Mutations in a minibinder against ResA

The target is the thiol-disulfide oxidoreductase ResA from Poriferisphaera corsica.

Target sequence: MLIVLVAFAGCARQAPGFSAPMLRAGEVDREGRLVNDDEFVLSENRGKYVLVFFWMADSHLCRVQAGWVQRAWERFGGRDDFTVIGLSLDDNPSETIRFTEAAGMSFPQAYLGKWEFDQVRPAYGTRGVPAVFLVNPEGKIVGVNLRDGEILDVVTEQLKVGKK

Starting binder sequence: MGKRWFYYPPLENAEDVTEEDIDNFFYYIEYAIKEGFENLIEEDKEFFRKFLKVLESGKFEKHAKEHKEIIKKLKEVLK

All structures and effects described here are predicted, and none comes from a measurement.

Round 1. D to N at position 23 is predicted to be neutral for binding relative to the starting design, which serves as the first template. In the binder's first helix, D23 makes a hydrogen bond involving the backbone with target R147, whereas N23 only grazes that arginine. The amide has a similar size but no charge, so neither the charge nor this bond seems to contribute much. The template keeps D23.

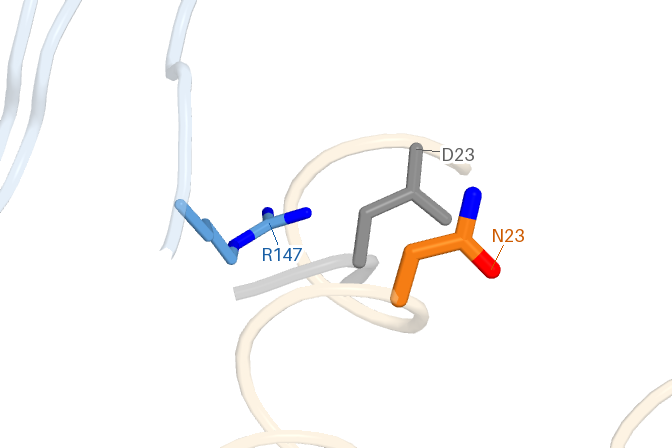
D to N at binder position 23 beside target R147, with the old side chain in gray, the new one in orange and the target in blue. These views use one predicted model apiece and draw its polar contacts as dashes; the description keeps to bonds found in a majority of the models.

Round 2. In terms of modelled binding, K to Q at position 3 leaves the binder on par with the template. K3, in the binder's N-terminal loop, lies against target D58, H60 and R63, forming a salt bridge with D58 while sitting near the like charge of R63. Q3 rests against target D58, S59 and R63. Removing the charge gives up an attraction and a repulsion together, and these may cancel. K3 stays.

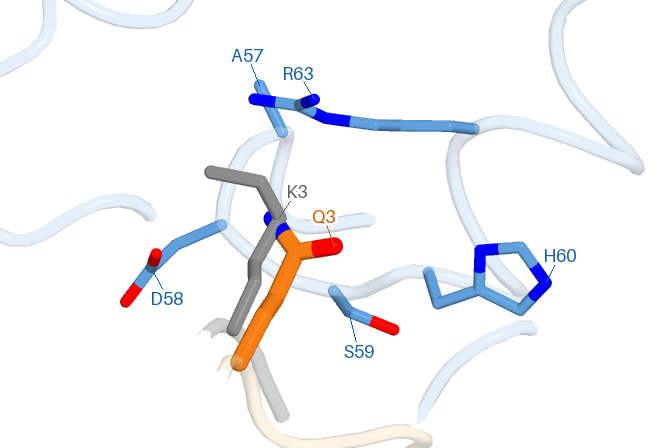
K to Q at binder position 3, with target A57, D58, S59, H60 and R63.

Round 3. The variant with P to E at position 9 is a keeper, expected to bind the target better. The loop proline makes packing contacts with target W115 and R127. The glutamate gives up W115 but stays against R127, forms salt bridges with target R121 and R127, and hydrogen-bonds its backbone to that of R127. The gain plausibly comes from placing an acid beside these arginines, helped by a backbone that is freer than proline's. E9 enters the template.

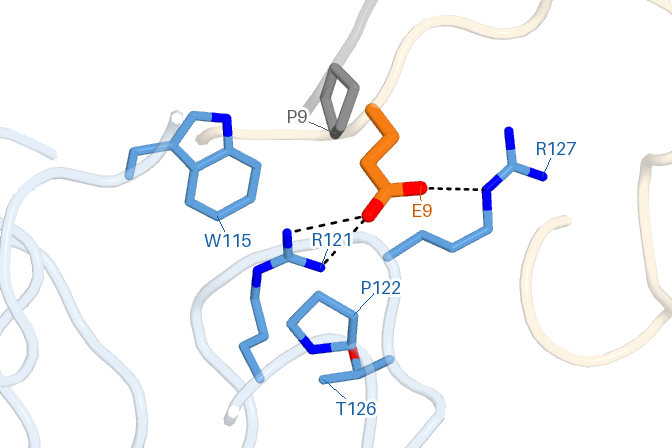
P to E at binder position 9, with target W115, R121, P122, T126 and R127.

Round 4. R to F at position 4, together with D to L at position 16, is a heavy loss for predicted binding. The backbone of binder R4 hydrogen-bonds to that of target H60, while F4 lacks this bond and only skims S59 and H60. Binder loop residue 16 has marginal contact with target R127 before and after, and binder Y28 gains contact with target P130. The lost backbone bond may contribute, but the effects of the two mutations cannot be separated. Neither is kept.

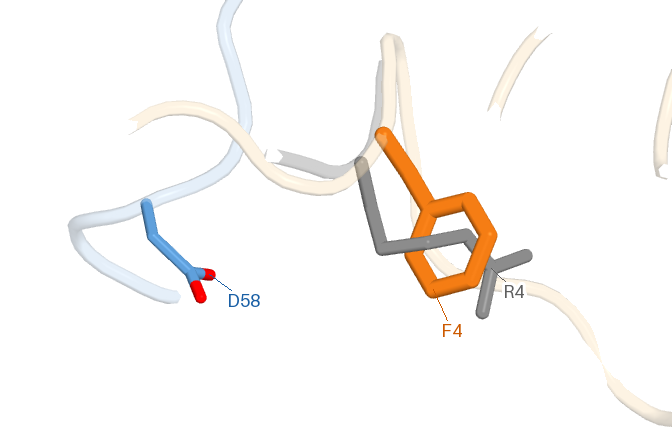
R to F at binder position 4, with target D58.

Round 5. Y to F at position 31 leaves computed binding level with the template. From the first helix, either ring lies against target L61 and V64, suggesting that this nonpolar patch has little use for the hydroxyl. Elsewhere, binder E9 gains packing with target R121, and binder W5 loses its packing with target L61. The template retains Y31.

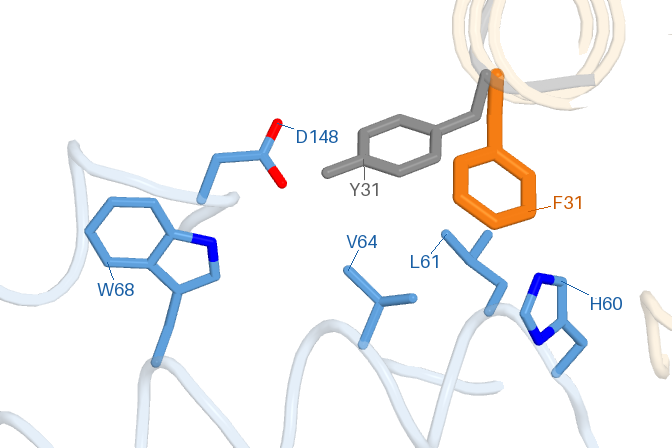
Y to F at binder position 31, with target H60, L61, V64, W68 and D148.

Round 6. The variant combining Y to K at position 28 with Y to F at position 31 is dropped, as it is predicted to bind far worse. Both helix positions still contact target L61, and F31 still reaches V64. Other contacts shift: binder E20 replaces N24 in hydrogen bonding to target N145, and binder W5 and D21 lose packing while Y7 and Y27 gain some. Since F31 alone is neutral, K28 is the likely cause, perhaps because a flexible, charged chain covers leucine less well than an aromatic ring does.

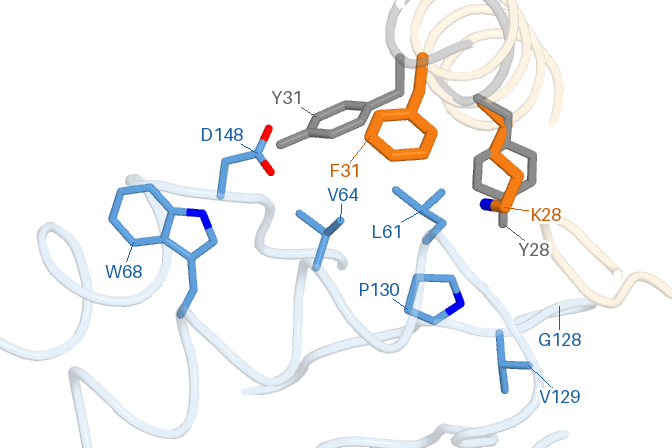
Y to K at binder position 28 and Y to F at position 31, with target L61, V64, W68, G128, V129, P130 and D148.

Round 7. Y to D at position 7 counts as a large loss for modelled binding. In the binder's loop, Y7 nestles against target M56, S59 and W115 and hydrogen-bonds to D58. D7 preserves only the contact with M56 and the backbone pairing with target V129. The short acid probably leaves the site underfilled, and it may also be repelled by target D58. Y7 stays.

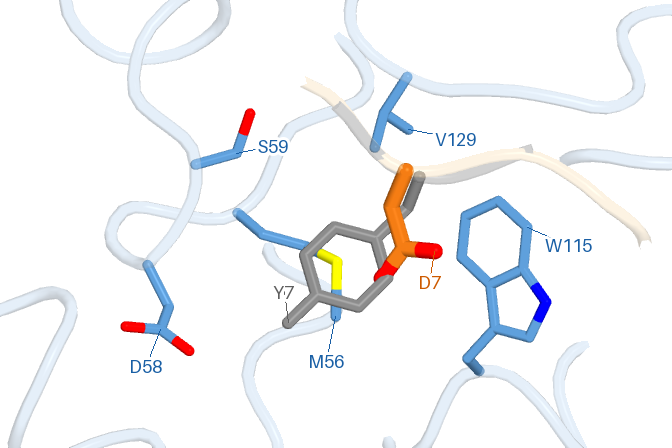
Y to D at binder position 7, with target M56, D58, S59, W115 and V129.

Round 8. In terms of predicted binding, F to H at position 6 makes the binder far inferior to the template. F6 leans from the loop onto target L61, whereas H6 makes only glancing contact with S59, L61 and V129. The hydrogen bond from binder N24 to target N145 also disappears. A smaller, more polar ring is presumably a poor partner for the leucine, and the mutation is discarded.

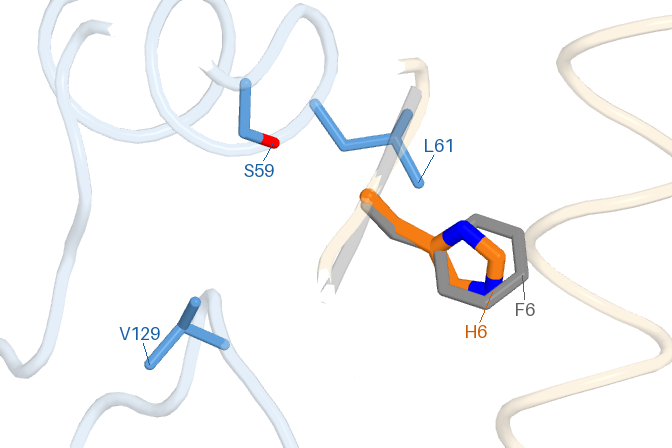
F to H at binder position 6, with target S59, L61 and V129.

Round 9. The variant with F to W at position 6 and D to E at position 16 is dropped, with weaker binding expected. W6 loses the phenylalanine's contact with target L61 and merely brushes S59, V129 and P130, while binder residue 16 stays at the fringe of target R127. Binder Y27 gains packing with L61 as W5 loses it, and binder D21 loses packing with R127. The larger ring may fit poorly at position 6, although a contribution from E16 cannot be excluded.

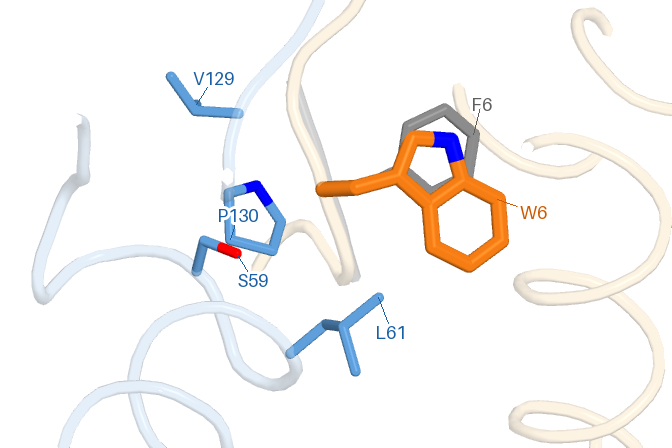
F to W at binder position 6, with target S59, L61, V129 and P130.

Round 10. R to H at position 4 is neutral for predicted binding. Histidine preserves the backbone hydrogen bond to target H60, and binder Y7 and E9 add packing with target V129 and R121, respectively. Position 4 thus appears to act mainly through its backbone, with no particular need for arginine. R4 remains in the template.

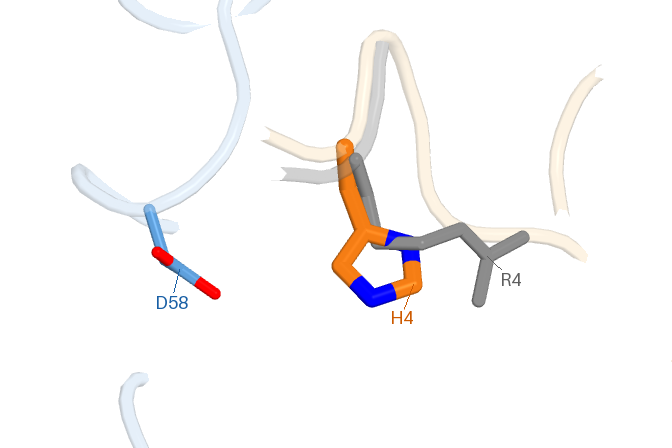
R to H at binder position 4, with target D58.

Round 11. W to L at position 5, with Y to F at position 31, makes the binder superior to the template in computed binding. L5 keeps the loop's backbone hydrogen bonds to target S59 and L61 but gives up the tryptophan's packing against H60 and L61. F31 now reaches target H60 as well as L61 and V64. Binder Y7 gains packing with target D58 and V129, as does binder Y27 with L61, while binder K3 and D21 lose some. Because F31 alone is neutral, the gain probably depends on L5, alone or in concert with F31; a smaller side chain may let its neighbours settle closer. Both mutations are carried forward.

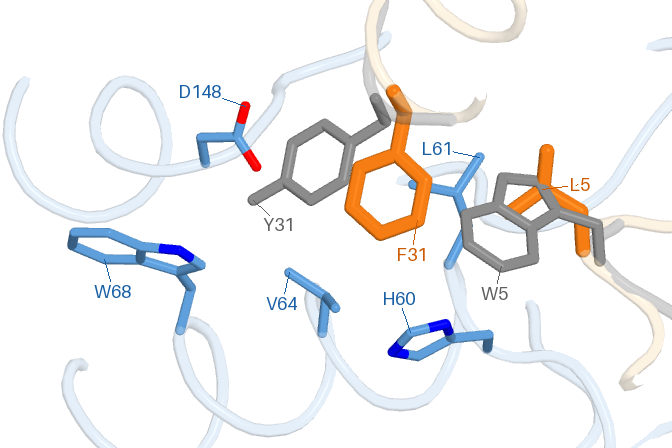
W to L at binder position 5 and Y to F at position 31, with target H60, L61, V64, W68 and D148.

Round 12. The variant with Y to F at position 8 shows neither gain nor loss in predicted binding. Both rings extend from the binder's loop to lie along target R127 and G128, so the hydroxyl appears dispensable. The template keeps Y8.

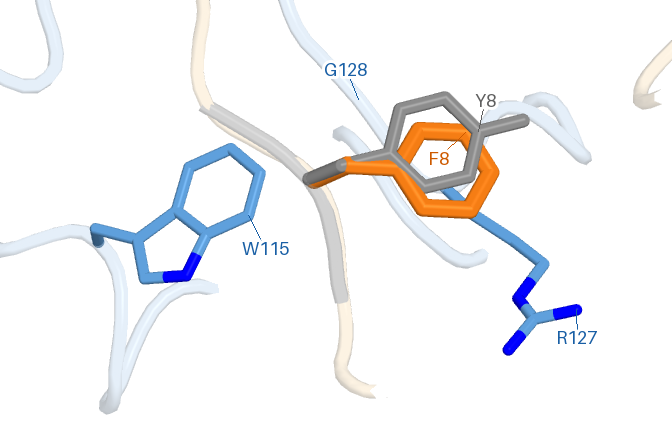
Y to F at binder position 8, with target W115, R127 and G128.

Round 13. A to K at position 64 is a winner for modelled binding. The position lies in the binder's third helix, and neither residue makes lasting contact with the target. The only interface change is that binder Y7 loses packing with target D58, so the contacts do not explain the gain. K64 joins the template.

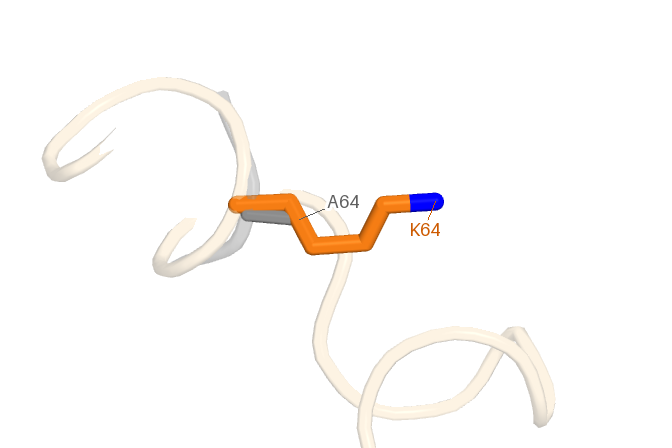
A to K at binder position 64, with no target residue near enough to be drawn.

Round 14. In terms of expected binding, D to F at position 21 leaves the binder far inferior to the template. D21, in the first helix, forms a salt bridge with target R127, which F21 trades for packing against target G125, T126 and N145. Binder F6, Y7 and D16 also gain packing, with target L61, D58 and R127, respectively. The added contact apparently cannot make up for the lost charge pair on this polar surface. D21 stays.

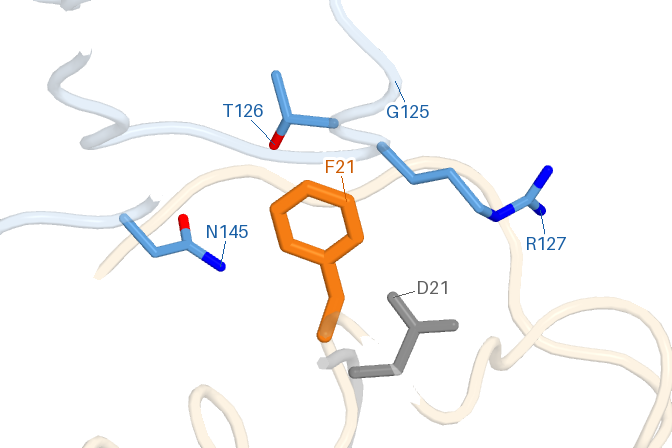
D to F at binder position 21, with target G125, T126, R127 and N145.

Round 15. The variant with K to V at position 59 is predicted to bind about as well as the template. Neither residue at this binder loop position engages the target consistently. Binder D23 gains a salt bridge with target R147 and binder Y7 regains packing with target D58, without evident benefit. The mutation is not kept.

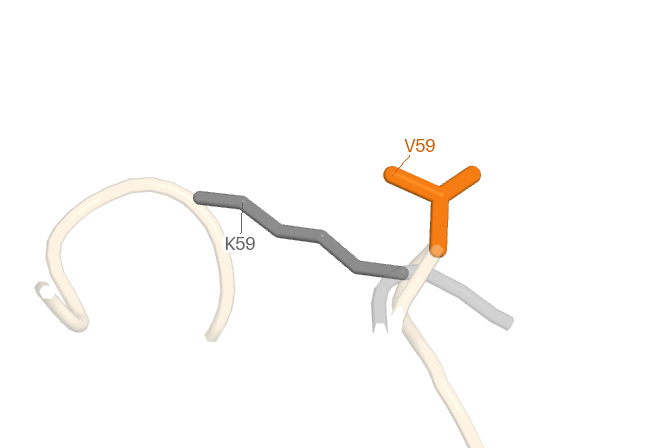
K to V at binder position 59, with no target residue near enough to be drawn.

The best design overall is the template from round 13, carrying W to L at position 5, P to E at position 9, Y to F at position 31 and A to K at position 64. It is predicted to bind far better than the starting design, and its interface is modelled with confidence.

Final binder sequence: MGKRLFYYEPLENAEDVTEEDIDNFFYYIEFAIKEGFENLIEEDKEFFRKFLKVLESGKFEKHKKEHKEIIKKLKEVLK

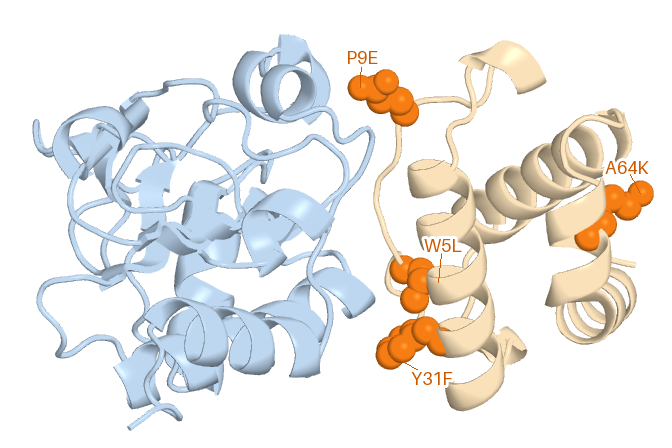
The final complex, with the target in pale blue, the binder in pale orange and the side chains that differ from the start as orange spheres.

The predictions favor a binder whose N-terminal loop pairs its backbone with the target, joining positions 4, 5, 7 and 9 to target H60, L61, V129 and R127, respectively. They favor acids at binder positions 9 and 21 to meet target R127, with E9 also reaching R121, and tyrosine at position 7 beside target M56, D58 and W115. Around target L61, the preferred binder set is leucine at 5, tyrosine at 28 and phenylalanine at 6 and 31, although F6 has no steady contact in the final model. Binder N24 and Y27, never varied, supply hydrogen bonds to the polar patch of target Q65, N145, R147 and D148. Position 8 accepts tyrosine or phenylalanine, and lysine is favored at 64 for reasons that are unclear.

The predictions argue against a short acid at binder position 7, histidine at 6, phenylalanine in place of the acid at 21 and, probably, lysine at 28. Phenylalanine at 4 with leucine at 16, and tryptophan at 6 with glutamate at 16, are disfavored as pairs.